# Interface replacements in a minibinder against a bacterial DUF6876 protein

The target is a bacterial DUF6876 domain-containing protein.

Target sequence: MSDLLPIASRNQYTDGVQYLAEHGEAYWLIDAIASWQTDPRVSQDAMLQQFQFWTLTVNDDHSARLVCERDEGNVALTQDIPFTDFPLKRVKLYFQNGVVLLPSEY

Starting binder sequence: MSKKEVRNMAIKIARKHKEYMKQNPKEAEKVYDEFEAAMNELEQKLKGRISPKLFNYFLALKANMLGIMRGFMNHVKFDLAQ

Computed backbone of the complex, before any changes:
Amino acid sequence: MSDLLPIASRNQYTDGVQYLAEHGEAYWLIDAIASWQTDPRVSQDAMLQQFQFWTLTVNDDHSARLVCERDEGNVALTQDIPFTDFPLKRVKLYFQNGVVLLPSEY
Amino acid sequence: MSKKEVRNMAIKIARKHKEYMKQNPKEAEKVYDEFEAAMNELEQKLKGRISPKLFNYFLALKANMLGIMRGFMNHVKFDLAQ
């Protein structure tokens, strides 16, 4: 049925992001990015409305940090993640025009 | 009790329910509810028996894992609707 998370639609993220989510069991990461979009720190930031840089970094103890930047080096927010089984040490995702995409797909 | 031990208890619960949900997609909401109940039960077992700092860590971990499982549940439900 229609969800509050439009990223469940294949039209809300690219094929590459879908592959990442399915094979990394990382739909939660896409959900996290989507959930931030209604937060005033994001919705009221003019640079973030044009383009968002998202980086997930996974630590050796399986904790992680999700960071949103206005451009490289210009951090807008961070989210500490106590645990993830995400298989990569780091991944970058972009968000633009309601779509989550890989940097290689930009 | 150590932070690693608390985390491992929660991880074991989360992985069990995720695997069951993958194998039983029509039951996804029921499995999510069972996962939440299992995490609430673990919370009650830890409450008052570990340091406040470690308990606060567990609460953050629980919220994190519920969000992860909800995302997985929503994906499973979306796939069934296809």

All structures and effects described here are computed, not measured, with each outcome resting on how a predicted interface is rated.

## The edges of the site and the patch around target F83

Round 1 makes the replacement F78→Y near the end of binder helix 3, where the phenylalanine only grazes target S9. Predicted binding is essentially unchanged, so the starting design remains the template, the best design so far and the basis for the next round. The tyrosine lies against target P6 and I7, but these contacts bring no evident benefit.

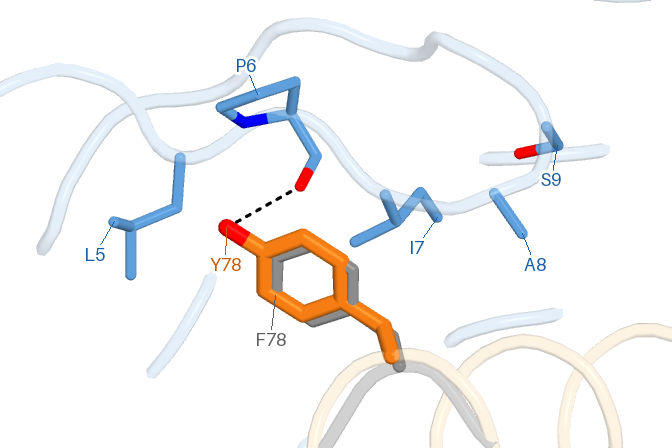
Binder F78→Y beside target L5 to S9, with the old side chain in gray, the new one in orange and target residues in blue. Dashes in these pictures mark polar contacts in a single prediction; the description keeps to bonds found in a majority of the models.

Round 2 tests R7→V in binder helix 1, replacing an arginine that hydrogen-bonds to the backbone of target D61. The variant is predicted to bind more weakly, and its position on the target is uncertain. A valine side chain is short and has no donor group, so it could not keep that bond.

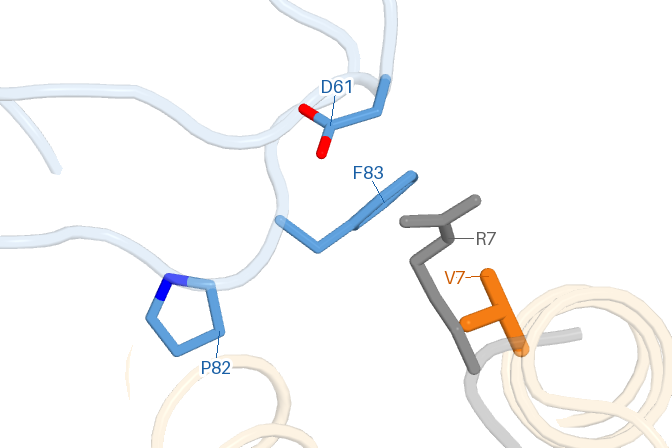
Binder R7→V with target D61, P82 and F83.

In round 3, M65→D changes a helix 3 methionine that rests against F83, a loop residue of the target. The result is a predicted loss. No reliable binding geometry emerges, but a likely reason is that aspartate removes nonpolar contact and puts a strongly hydrated charge beside the phenyl ring.

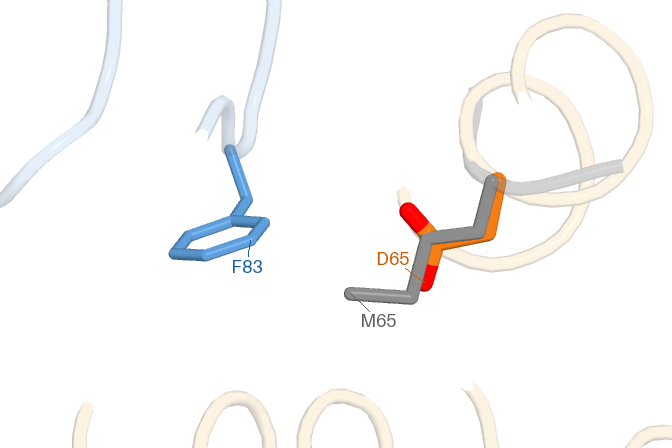
Binder M65→D near target F83, with the variant overlaid on the template's pose.

Round 4 gives the same methionine's place beside target F83 to an aromatic ring, M65→F. This is also expected to hurt, and the complex cannot be modelled with confidence. Since a charged and a nonpolar substitute both fall short, the site may depend on the flexible, unbranched shape of methionine as well as its hydrophobicity.

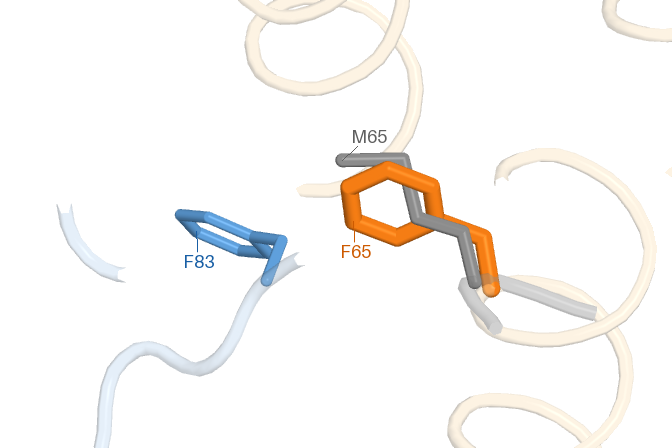
Binder M65→F next to target F83.

Round 5 introduces R7→N, altering the binder side chain that bonds to the backbone of target D61. Weaker binding is predicted, with no dependable placement of the binder. Asparagine can donate hydrogen bonds where valine cannot, so the shared loss suggests that the reach or positive charge of arginine matters.

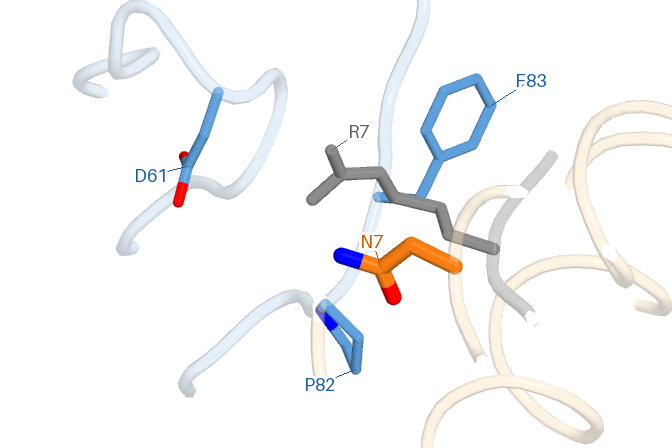
Binder R7→N with target D61, P82 and F83.

Round 6 makes R15→Y in helix 1, where the arginine forms a salt bridge with target D85. The predicted effect is neutral, and the template keeps R15. The tyrosine gives up the salt bridge and leans on target F83, so the new packing may roughly repay the lost charge pair.

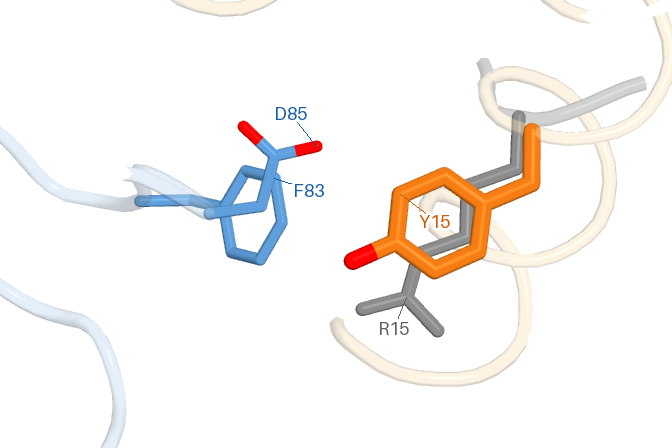
Binder R15→Y with target F83 and D85.

## The target helix at Y27, W28 and D31, and the loop at D61

Round 7 tests G71→S in binder helix 3, where glycine makes only marginal contact with target Y27 and D31. The outcome is a large predicted gain, and the variant becomes the template. Serine sits against target W28 and hydrogen-bonds to target D31. It appears to fill a small gap between the two helices while offering the carboxylate a hydroxyl partner. Replacing a flexible glycine may also steady the binder's helix.

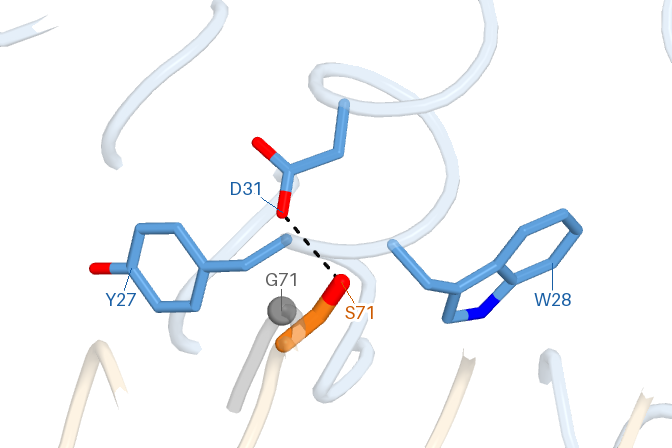
Binder G71→S with target Y27, W28 and D31.

Round 8 applies R7→D to the new template, in which the arginine only brushes target D61. The replacement is expected to hurt and is not kept. Aspartate finds no consistent partner on the target. Like valine and asparagine, it lacks the length and positive charge of arginine, which may be useful near the acidic D61 even without a firm contact.

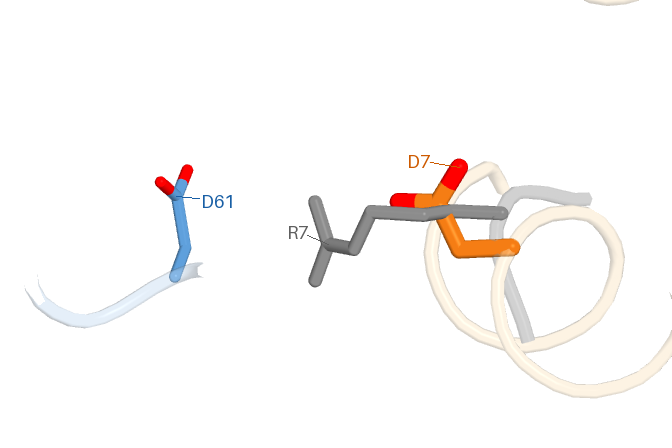
Binder R7→D near target D61.

In round 9, H75→L replaces a helix 3 histidine that lies against target Y27. The variant is predicted to bind much more weakly. Leucine still touches Y27, so the contacts alone do not explain the loss. One possibility is that a flat, polar ring suits the target tyrosine better than a branched aliphatic group does.

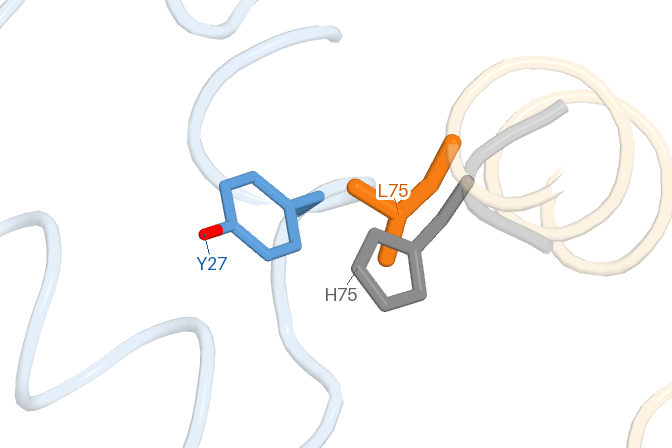
Binder H75→L beside target Y27.

Round 10 makes S71→K, exchanging the serine that contacts target W28 and bonds to target D31. A large predicted loss follows, and the binder has no well-defined position. Lysine could in principle pair with the aspartate, but it is probably too long for a place where the helices approach so closely.

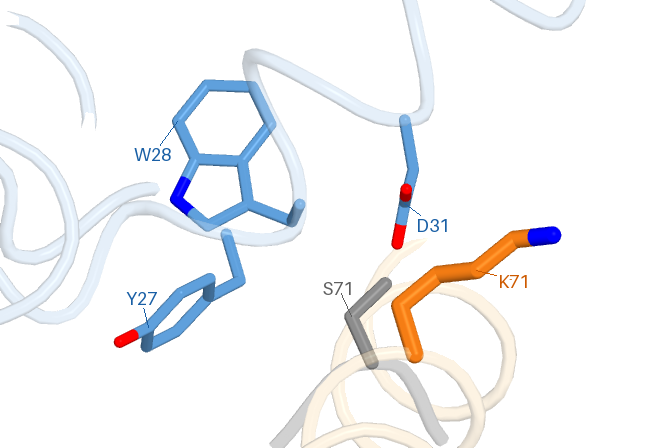
Binder S71→K with target Y27, W28 and D31.

Round 11 tries S71→R at the same contact with target W28 and D31. Binding is again predicted to be far weaker, and the modelled arrangement is unreliable. Together, the two basic replacements suggest that a complementary charge cannot make up for excess bulk here.

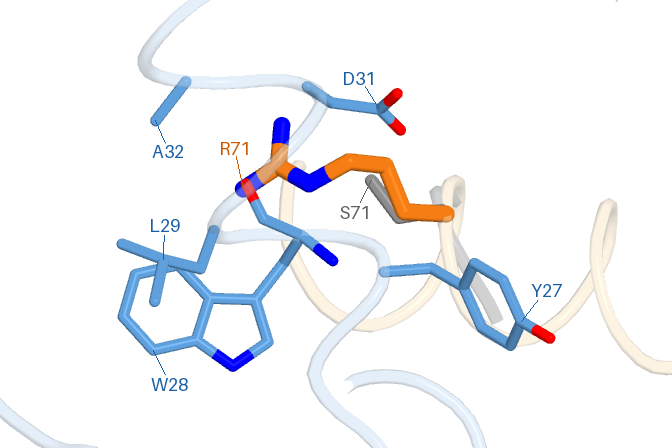
Binder S71→R overlaid on the template's pose, with target Y27, W28, L29, D31 and A32.

Round 12 substitutes valine for the histidine on target Y27, H75→V. The result is a predicted loss. Valine keeps contact with Y27, and elsewhere binder R7 regains its hydrogen bond to the backbone of target D61. The loss fits a preference for a ring at binder position 75, although it is unclear why valine costs less than leucine.

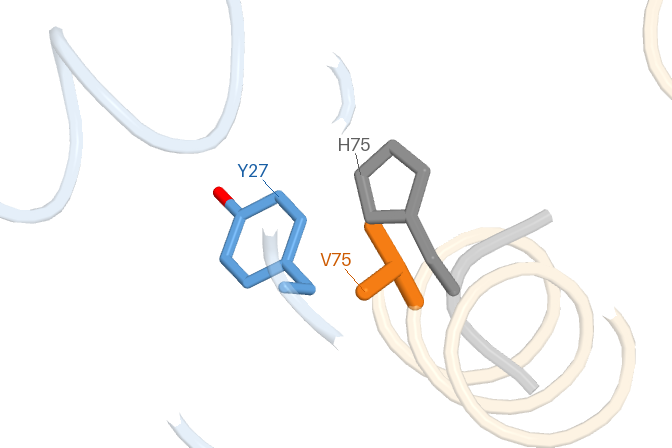
Binder H75→V beside target Y27.

Round 13 makes H75→Y, again changing the partner of target Y27. Predicted binding stays about level, and the template retains histidine. The new tyrosine also rests on Y27. All four residues examined here reach that target residue, yet histidine and tyrosine fare best, which points to aromatic shape, a polar group or both as the useful feature.

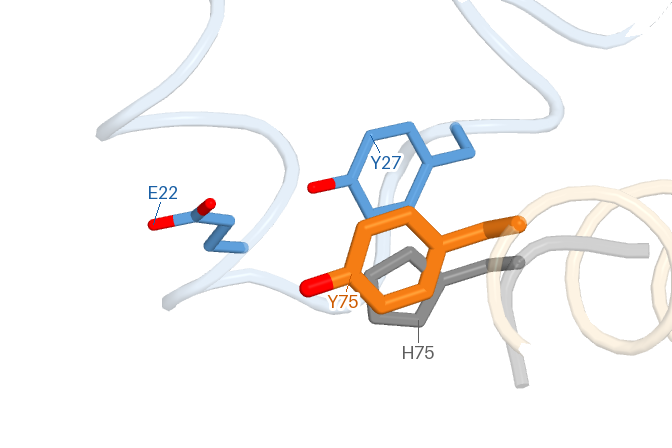
Binder H75→Y with target E22 and Y27.

## The acidic target residues E25 and D85

Round 14 introduces K18→Y in binder helix 1, where lysine forms a salt bridge with target E25. The replacement is expected to hurt badly. The variant yields no trustworthy model of the complex, so its contacts are unknown. Tyrosine cannot supply the positive charge, and its rigid ring may fit poorly beside the target's acidic loop residues.

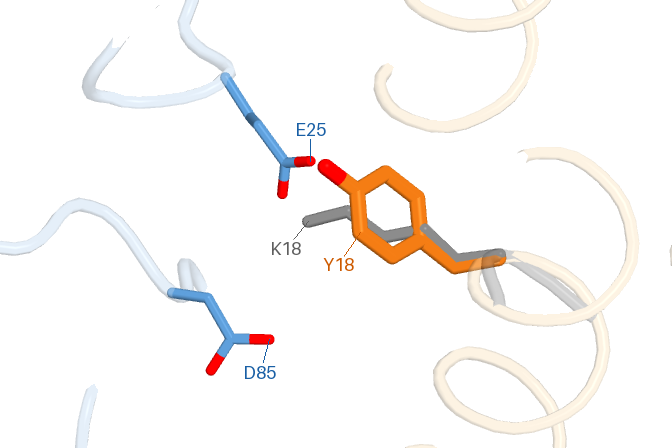
Binder K18→Y superimposed on the template's pose, with target E25 and D85.

Round 15 introduces K18→R at the same salt bridge to target E25. The variant is predicted to bind more tightly and becomes the template, now carrying K18→R/G71→S. Arginine lies along target E25 and forms salt bridges with both E25 and D85, probably because its broad guanidinium group can span the two carboxylates. Elsewhere, binder L61 gains contact with target F83, while binder K22 loses its salt bridge to target E25.

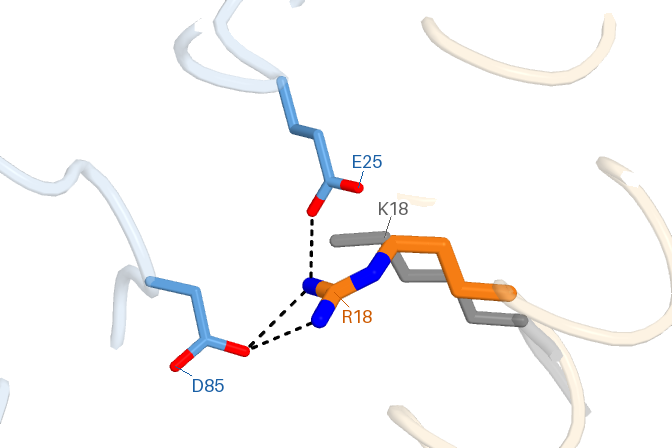
Binder K18→R with target E25 and D85.

## The surface from target P82 and F83 to W28

In round 16, I11→K changes a helix 1 isoleucine that presses on target F83. The predicted loss is large. Lysine still touches F83 and even forms a salt bridge with target D85, but the binder shifts, bringing its R7 onto target F83 and taking its L61 off target P82. A charge at this nonpolar contact seems to disturb the overall fit by more than the added salt bridge can offset.

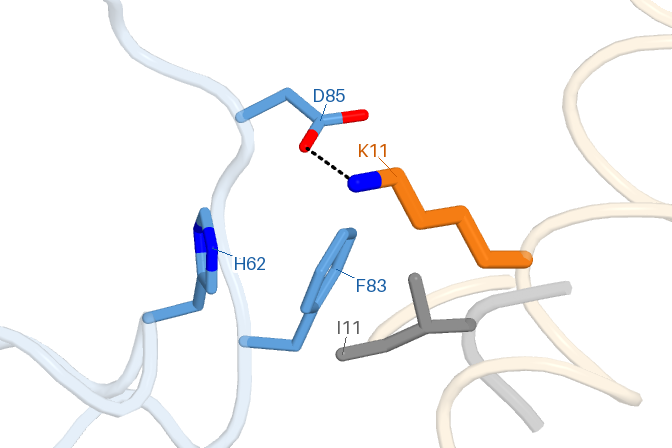
Binder I11→K with target H62, F83 and D85.

Round 17 tests L61→E in helix 3, where leucine covers target P82 and F83. Much weaker binding is predicted, and the way the partners meet is left unresolved. Glutamate would probably have to shed water against two nonpolar rings that offer no compensating charge. This agrees with the losses from charged residues at binder positions 11 and 65, which face the same patch.

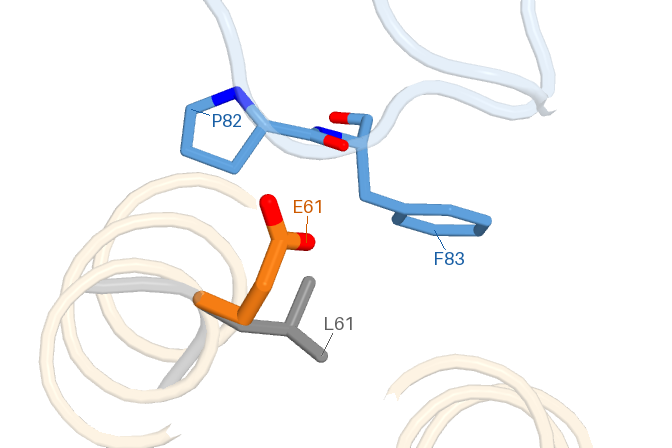
Binder L61→E overlaid on the template's pose, with target P82 and F83.

Round 18 makes S71→A, removing the hydroxyl from a serine that, in this template, contacts target Y27 and W28 and hydrogen-bonds to target D31. The variant is predicted to bind far more weakly. Alanine touches all three residues but cannot form the bond. Small size alone therefore seems insufficient: glycine and alanine lack the donor, lysine and arginine are likely too large, and serine meets both needs.

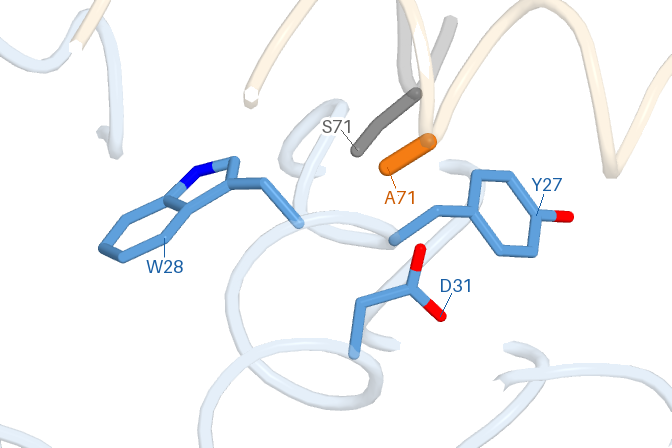
Binder S71→A with target Y27, W28 and D31.

Round 19 makes I68→Q in helix 3, where isoleucine sits against target W28 and F83. The result is a predicted gain, and the replacement is carried forward. Glutamine keeps the contact with W28 and hydrogen-bonds to the backbone of F83. In addition, binder K22 recovers its salt bridge with target E25, and binder S71 settles against target D31. The likely advantage is that the methylene groups of glutamine preserve some packing while its amide satisfies a backbone group in the target loop, which isoleucine cannot do.

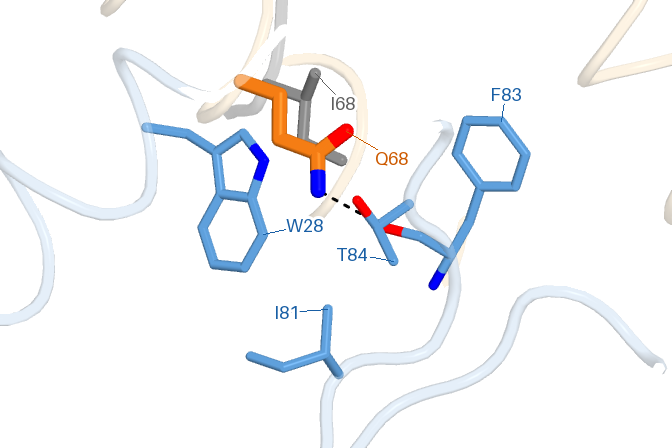
Binder I68→Q with target W28, I81, F83 and T84.

## The interface as a whole

The best design of the series carries K18→R/I68→Q/G71→S. It is predicted to bind far more tightly than the starting design, and its interface is modelled with confidence.

Final binder sequence: MSKKEVRNMAIKIARKHREYMKQNPKEAEKVYDEFEAAMNELEQKLKGRISPKLFNYFLALKANMLGQMRSFMNHVKFDLAQ

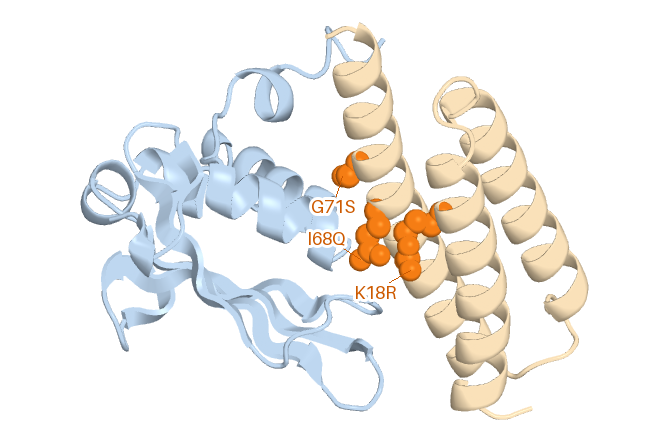
The final complex, with the target in pale blue, the binder in pale orange and the side chains from K18→R/I68→Q/G71→S as orange spheres.

The predictions favor a nonpolar cover over target P82 and F83, supplied by binder I11, L61 and M65. Beside it, they favor neutral amides at binder N64 and Q68, which hydrogen-bond to the backbone of target F83, although N64 is not itself varied. The target's acidic E25 and D85 are met by basic residues on binder helix 1, with arginine preferred at position 18, where it reaches both. Binder R15 and K22 add salt bridges, but tyrosine serves about as well at 15, and 22 is untested.

Against the target helix, the predictions favor serine at binder position 71, small enough to fit beside target W28 and able to bond to target D31. Binder position 75 does best with a polar aromatic ring, histidine or tyrosine, on target Y27. At the edges, binder position 78 accepts phenylalanine or tyrosine, while arginine is preferred at position 7 even though its contact comes and goes.

The binder changes to avoid, on these predictions, are charged residues at 11, 61 or 65, phenylalanine at 65, tyrosine at 18, short side chains at 7, aliphatic ones at 75, and either a long side chain or the loss of the hydroxyl at 71.